The target is a glucosaminidase domain-containing protein from Treponema sp.

Target sequence: MFDKGVCNESTLVAFFLQQNPTFPKQQITEIAKLYIKESNYEGINSDIAFAQMCLETGYLTFGNLVTPQMNNFCGLGAIDKDHPGESFESVQMGIRAHIQHLHAYSTPEDILIKNELIDNRYKWVKPRGKAQTIFELTKTWAMDSEYGNKIDRILNQMEFK

Starting nanobody, numbered sequentially along the chain: QVQLVESGGGLVQPGGSLRLSCAASGSTSELKIMGWYRQAPGKQRELVAHIRNFGSTYYADSVKGRFTISRDNAKNTVYLQMNSLKPEDTAVYYCNEELVDPSGGPSRERIIGSSWGQGTQVTVSS

Computed backbone of the complex, before any changes:
Amino acid sequence: MFDKGVCNESTLVAFFLQQNPTFPKQQITEIAKLYIKESNYEGINSDIAFAQMCLETGYLTFGNLVTPQMNNFCGLGAIDKDHPGESFESVQMGIRAHIQHLHAYSTPEDILIKNELIDNRYKWVKPRGKAQTIFELTKTWAMDSEYGNKIDRILNQMEFK
Amino acid sequence: QVQLVESGGGLVQPGGSLRLSCAASGSTSELKIMGWYRQAPGKQRELVAHIRNFGSTYYADSVKGRFTISRDNAKNTVYLQMNSLKPEDTAVYYCNEELVDPSGGPSRERIIGSSWGQGTQVTVSS
């Protein structure tokens, strides 16, 4: 998860629109730019972060507990219908929270985040750095036994197109 | 132990307003959800509104636009401003605090504890 992503903005946007063709191109362009910027600044692989967002949100269709207005791209705080999750003030802040949470899973404790802490769950990830690969997210981030394989399949589609 | 003390209930006419307060003591968790439930005679207790540590709010459809939940972190107190009250808002209103355990990861986050106040009666009647 420490390698730089290989997809540029146009590649991410083209891939996304293949999966969700009716989504506004201007909005996904902004989201892709922010994922690259926020990921690179914190030393997180932008391809992994973007692929994870696609999986978590159903390519921004949402349709479960989290709504688009919440700017919550990785399901932080979602429990049930009365507890749909955290809301963030902007798309950028929601992406920043996602990157910070992924940083907690993938990055050793002695490497600090550079941006202001937005992810109020960051300190509860113990031990920090417990997911060095996307497959290690399967037993830590998610209950779905196929979680890492699903991210891997998205990465393969995204990076080899 | 968390102790929750409600105040501000009473009798009001339709269209009136009340402000409920809930002061919490003994709570040590930074990941908690505070709010209000209500129970009318013969009905199940229902969620009215809650607020998370960082300000995320949730409202039941029946109160949206009329009720506003807010938090004073310095006083560890949650408020429910109830405007445009209707007879169907008549109930005992219970303050609630829920403790959140995020340690199992985003897909395994859960409520691990729940504390309740004694309740305060709100009666909307002409």

All structures and binding effects described here are computed predictions, not laboratory measurements.

The first mutant is Ser107Asp+Arg108Phe, in the binder's CDR3. Ser107 hydrogen-bonds to the backbone of target Trp141 and Met143 and rests against Ala142, while Arg108 leans on target Met143. The mutant is predicted to bind better and becomes the parent sequence. Asp107 keeps most of the serine's interactions, and Phe108 spreads across target Lys139, Ala142 and Met143. Either the broader packing or the shift toward negative charge could help; this comparison cannot separate the edits.

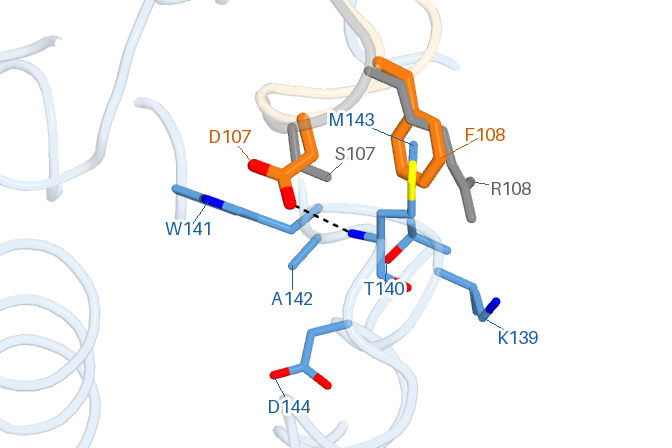
Ser107Asp+Arg108Phe beside target Lys139 through Asp144, with old side chains in gray, new ones in orange and target residues in blue. The close-ups each come from a single predicted structure, whose polar contacts are dashed; a bond that most other predictions lack is treated as absent in the text.

Ser29Leu+Ile111Val changes a CDR1 serine with no stable target contact and a CDR3 isoleucine that lies against target Ile79. It underperforms in silico. Leu29 only grazes target Lys123, and Val111 meets target His83 instead of Ile79. Shortening residue 111 may give up useful hydrophobic contact, though the leucine could also contribute.

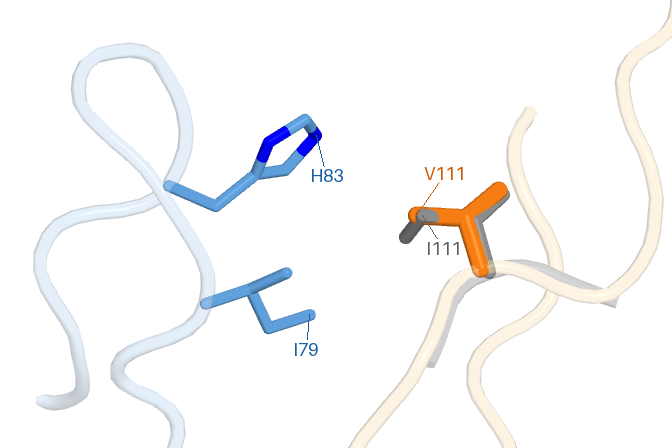
Ile111Val with target Ile79 and His83.

Arg52Lys replaces a CDR2 arginine that forms a salt bridge with target Glu86, hydrogen-bonds to the Gly77 backbone and touches Gly85, close to the target's similarly charged Arg121. The edit is predicted to be deleterious. Lys52 bonds to the target's Gly85 backbone and touches Glu86, but the salt bridge and Gly77 bond are gone. Positive charge alone seems insufficient: arginine's broad guanidinium group can probably span partners that lysine's amine cannot.

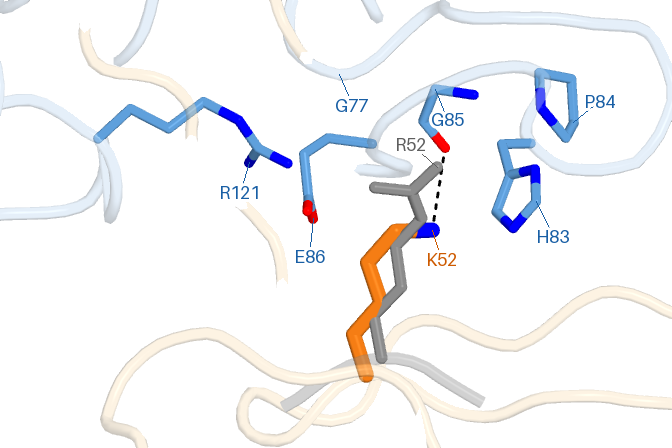
Arg52Lys among target Gly77, Gly85, Glu86 and Arg121.

In Tyr58Met+Gly104Thr, the CDR2 tyrosine being replaced sits against target Asp82 and Pro84, and the CDR3 glycine brushes target Thr140. Predicted binding is much worse. Met58 keeps the same neighbors and the Thr104 backbone gains a hydrogen bond to target Lys130, so the contacts do not readily explain the drop. Losing either the aromatic ring or glycine's backbone freedom may matter.

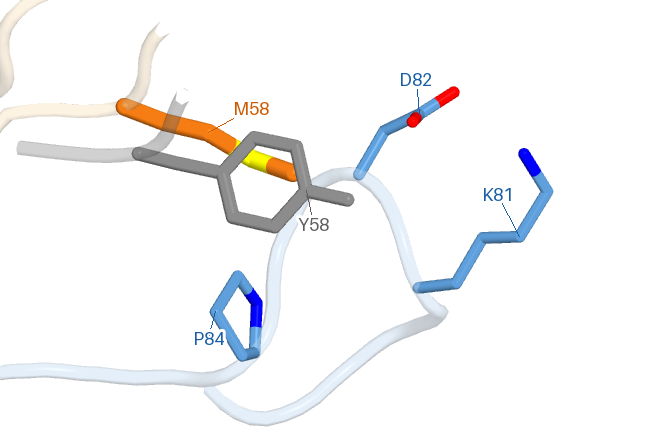
Tyr58Met next to target Lys81, Asp82 and Pro84.

Tyr58His+Glu109Leu alters the same tyrosine along with a CDR3 glutamate that contacts target Gly77 and Ile79 and forms a salt bridge with Arg121. This mutant underperforms by a wide margin in silico. It cannot be placed reliably on the target, so its contacts are unknown. Leucine cannot form the salt bridge, a plausible cause, but Tyr58 is also missing, as in the previous mutant.

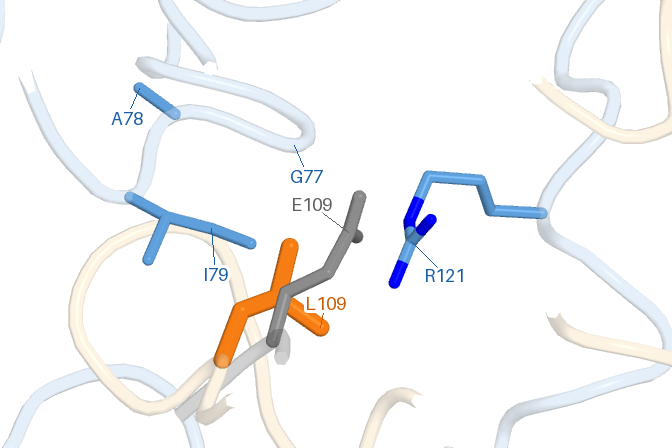
Glu109Leu with target Gly77, Ala78, Ile79 and Arg121.

Leu31Tyr enlarges a CDR1 residue nestled against target Asn120, Arg121 and Trp124. The mutant is predicted to bind worse. Tyr31 still touches target Arg121 and Trp124 and adds hydrogen bonds to Glu86 and Arg121. However, binder Arg52, Ser56 and Tyr58 lose their packing against target Gly85, Glu86 and Asp82, respectively. The bigger side chain may unsettle CDR2, costing more than its new bonds return.

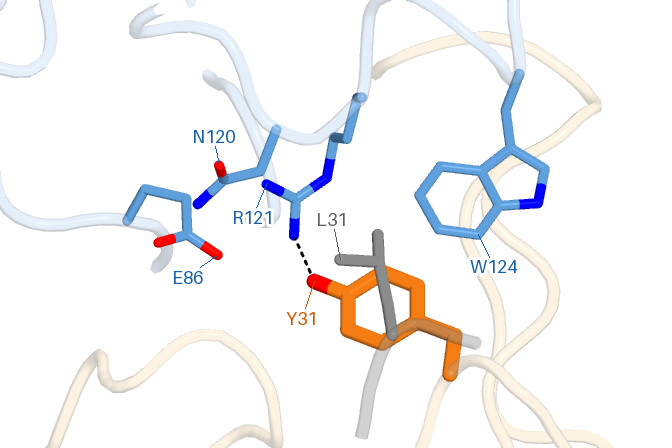
Leu31Tyr near target Glu86, Asn120, Arg121 and Trp124.

Glu30Asp+Gly104Trp involves residues at the margins: in the parent sequence, CDR1 Glu30 skims target Trp124 and CDR3 Gly104 skims target Thr140. Together the edits are predicted to be deleterious. Both replacements remain in equally faint contact, leaving no clear explanation at the interface. Both mutants lacking Gly104 fare worse, which hints that the loop prefers glycine, although neither isolates it.

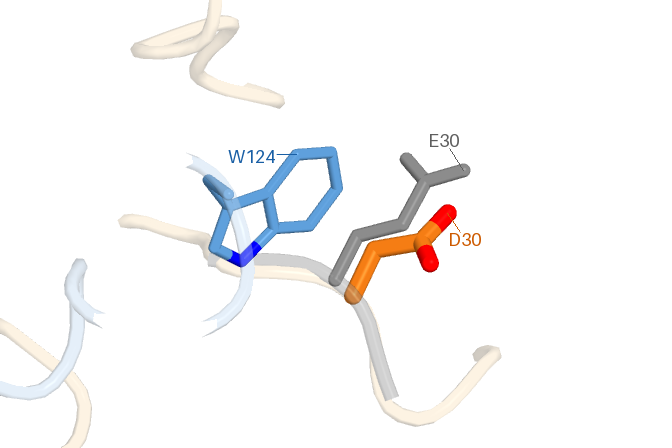
Glu30Asp beside target Trp124.

Arg52Asp+Phe108Ile reverses the charge of the CDR2 arginine paired with target Glu86 and replaces the CDR3 ring lying across target Lys139, Ala142 and Met143. The mutant is predicted to bind far worse. Asp52 puts a negative charge beside target Glu86, and binder Ser56 loses its contact with that glutamate and its hydrogen bond to the target's Ser87 backbone. Ile108 still finds packing partners in target Trp141, Ala142 and Met143. Repulsion in place of a salt bridge is the likelier cause, given that even lysine falls short at position 52, but the isoleucine may share the blame.

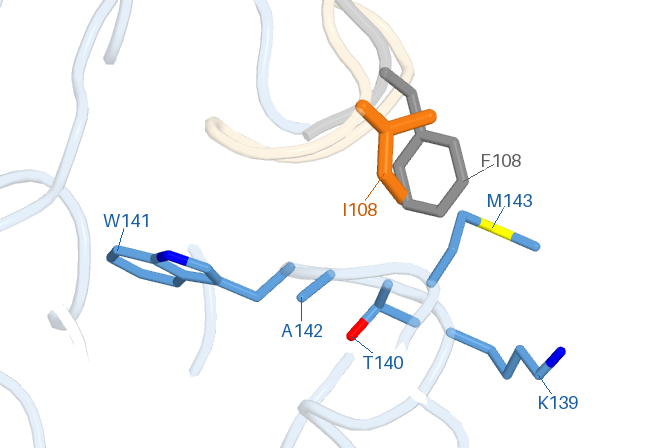
Phe108Ile alongside target Lys139 through Met143.

Asn53Asp+Phe54Gly changes adjacent CDR2 residues. Asn53 has no consistent partner on the target, and Phe54 rests on target Asn120. The mutant outperforms in silico, and both edits enter the parent sequence. Asp53 and Gly54 only just reach target Asn120, so added contact does not account for the gain. Glycine may ease the CDR2 turn, or aspartate may suit the positive charge around target Arg121. Binder Leu31 loses contact with target Asn120, as it does in several poorer mutants, so that loss is unlikely to explain their results.

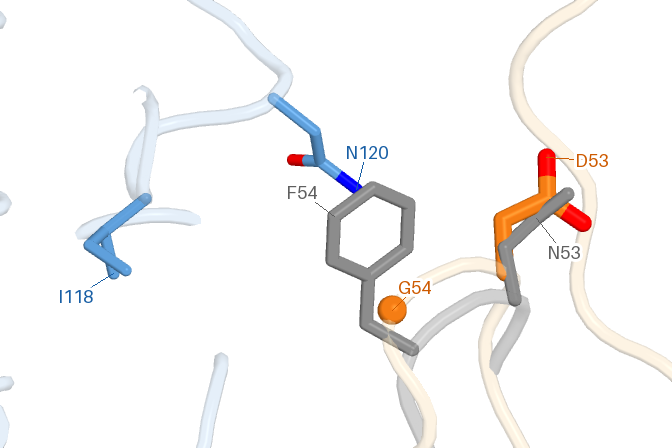
Asn53Asp+Phe54Gly near target Ile118 and Asn120.

Leu31Ala+Gly105Val trims the CDR1 leucine that sits against target Arg121 and Trp124, and adds a branched side chain to a CDR3 glycine in light contact with target Tyr105, Thr140 and Trp141. The pair is predicted to be strongly deleterious. No dependable binding arrangement emerges, so there are no new contacts to interpret. Alanine may be too short to cover target Trp124, valine may crowd or distort the loop, or both may apply.

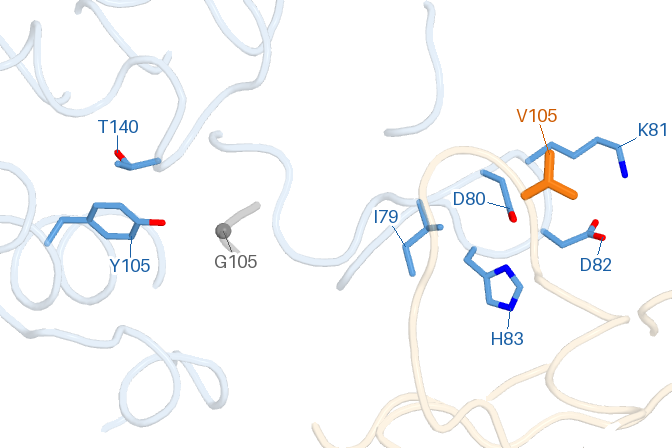
Gly105Val, with the mutant laid onto the parent's pose, among target Ile79 through His83, Tyr105 and Thr140.

Pro106Thr+Asp107Tyr edits two neighbors in CDR3. Pro106 lies against target His101 and Trp141, while Asp107 hydrogen-bonds to the backbone of target Trp141 and Met143 and touches Ala142 and Met143. In silico, the mutant greatly underperforms the parent sequence. Thr106 takes over the backbone bond to target Trp141 but misses His101. Tyr107 bonds to target Glu56 and no longer to Met143. The shifted backbone pairing suggests that the loop sits differently, perhaps through losing proline's rigidity or making room for tyrosine.

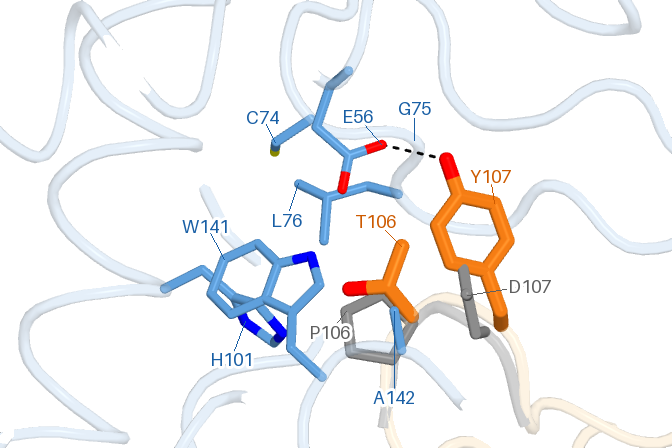
Pro106Thr+Asp107Tyr with target Glu56, His101, Trp141 and Ala142.

Ser103Thr adds a methyl group to a CDR3 serine at the fringe of target Trp124 and Lys130. The edit is predicted to be neutral, and the parent sequence keeps serine. Thr103 settles more firmly against target Trp124, but this small addition seems to count for little.

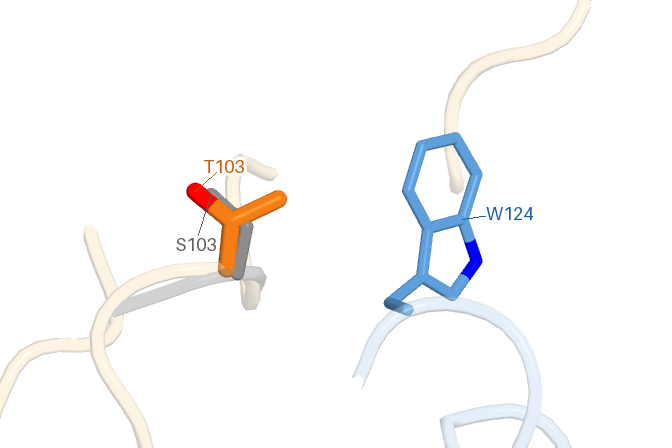
Ser103Thr next to target Trp124.

Phe108Arg restores the starting residue in place of the phenylalanine covering target Lys139, Ala142 and Met143. Predicted binding is about the same, and Phe108 stays. Arg108 contacts only target Met143, so the ring's wider coverage appears to add little. This points to Ser107Asp as the likelier source of the first mutant's gain, although CDR2 has changed since that comparison.

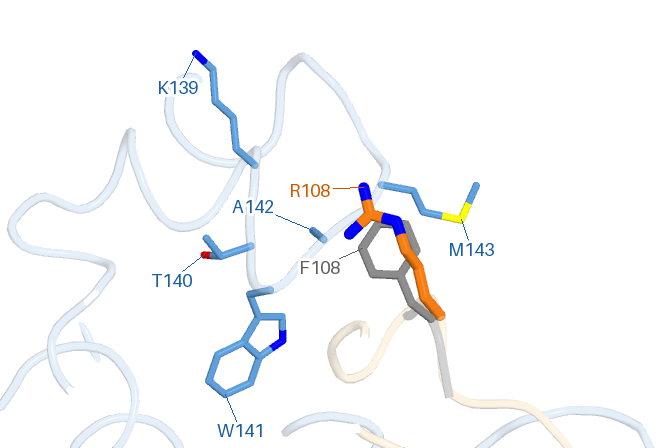
Phe108Arg beside target Lys139 through Met143.

Pro106Asp puts an acid in place of the CDR3 proline resting on target His101 and Trp141. This mutant is predicted to bind much worse. Asp106 keeps both neighbors and gains hydrogen bonds to target His101, Tyr105 and the Trp141 backbone. Yet binder Pro102 loses contact with target Arg121, and binder Glu109 with target Gly77, just as in the mutant carrying Thr106. Proline probably holds CDR3 in a shape that serves these other positions, and stripping water from an aspartate may add a further cost.

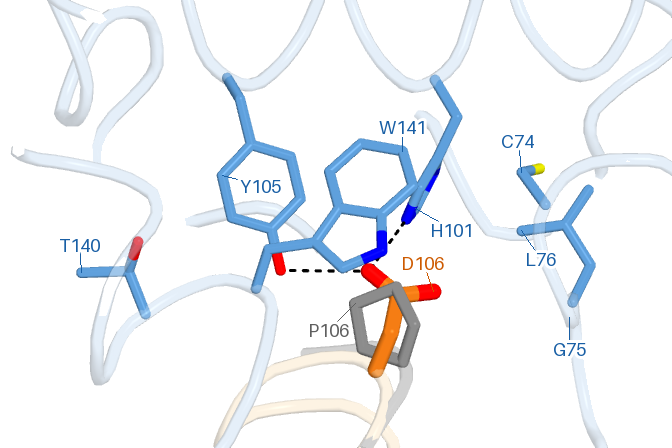
Pro106Asp among target Leu76, His101, Tyr105 and Trp141.

Glu98Val replaces a glutamate near the start of CDR3 that both touches and hydrogen-bonds to target His83. The edit is predicted to be beneficial and joins the parent sequence. Val98 itself hardly reaches target His83, but binder Ile33 now lies against that histidine, and framework Tyr37 contacts and hydrogen-bonds to target Asp82. A smaller, uncharged side chain probably lets this acidic target loop settle closer to the body of the nanobody.

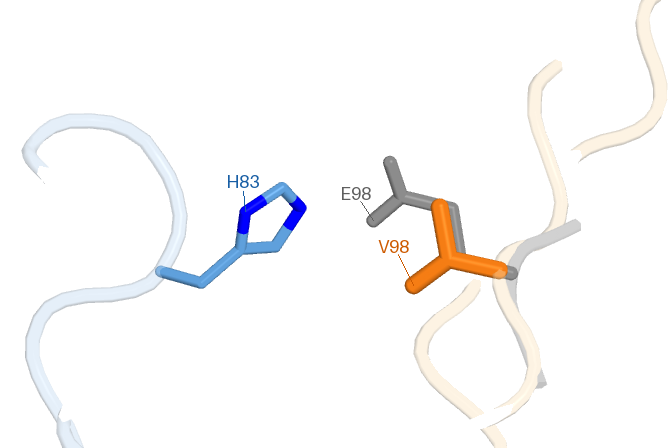
Glu98Val with target His83.

The best design overall carries Asn53Asp+Phe54Gly+Glu98Val+Ser107Asp+Arg108Phe. It is predicted to bind far better than the starting nanobody, and its interface is modelled with confidence.

Final sequence: QVQLVESGGGLVQPGGSLRLSCAASGSTSELKIMGWYRQAPGKQRELVAHIRDGGSTYYADSVKGRFTISRDNAKNTVYLQMNSLKPEDTAVYYCNEVLVDPSGGPDFERIIGSSWGQGTQVTVSS

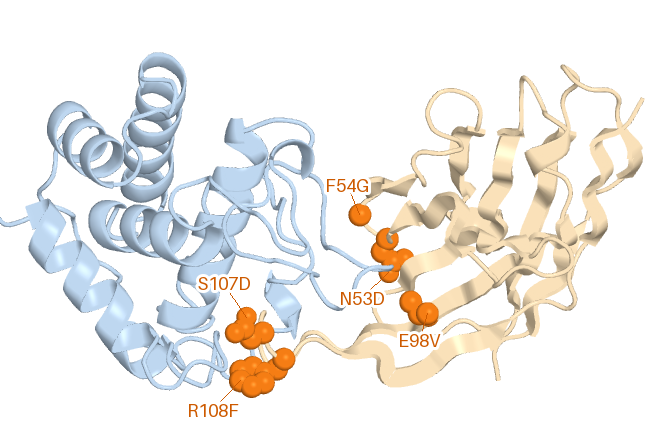
The whole final complex, with the target in pale blue, the binder in pale orange and side chains that differ from the start as orange spheres.

Against this target, the predictions favor a binder with arginine at position 52, reaching both target Glu86 and the Gly77 backbone, and proline at 106, against target His101 and Trp141. They prefer leucine to tyrosine at 31, beside target Arg121 and Trp124, and a small, uncharged valine to glutamate at 98, where the target's Asp82 and His83 meet binder Tyr37 and Ile33.

Support for other binder positions comes from paired edits and is less certain. It points to aspartate at 107 along the backbone of target Trp141 and Met143, glutamate at 109 opposite target Arg121, tyrosine at 58 on target Pro84, and isoleucine at 111 on target Ile79. Asp53 and Gly54 are favored as a pair, and the glycines at 104 and 105 seem worth keeping. Position 103 accepts serine or threonine, and 108 phenylalanine or arginine.

The predictions argue against replacing Arg52, even with lysine, against giving up Pro106, and probably against adding bulk at the CDR3 glycines. Extra hydrogen bonds are a poor guide on their own: at binder positions 31 and 106 they come with lost contacts elsewhere and worse predicted binding.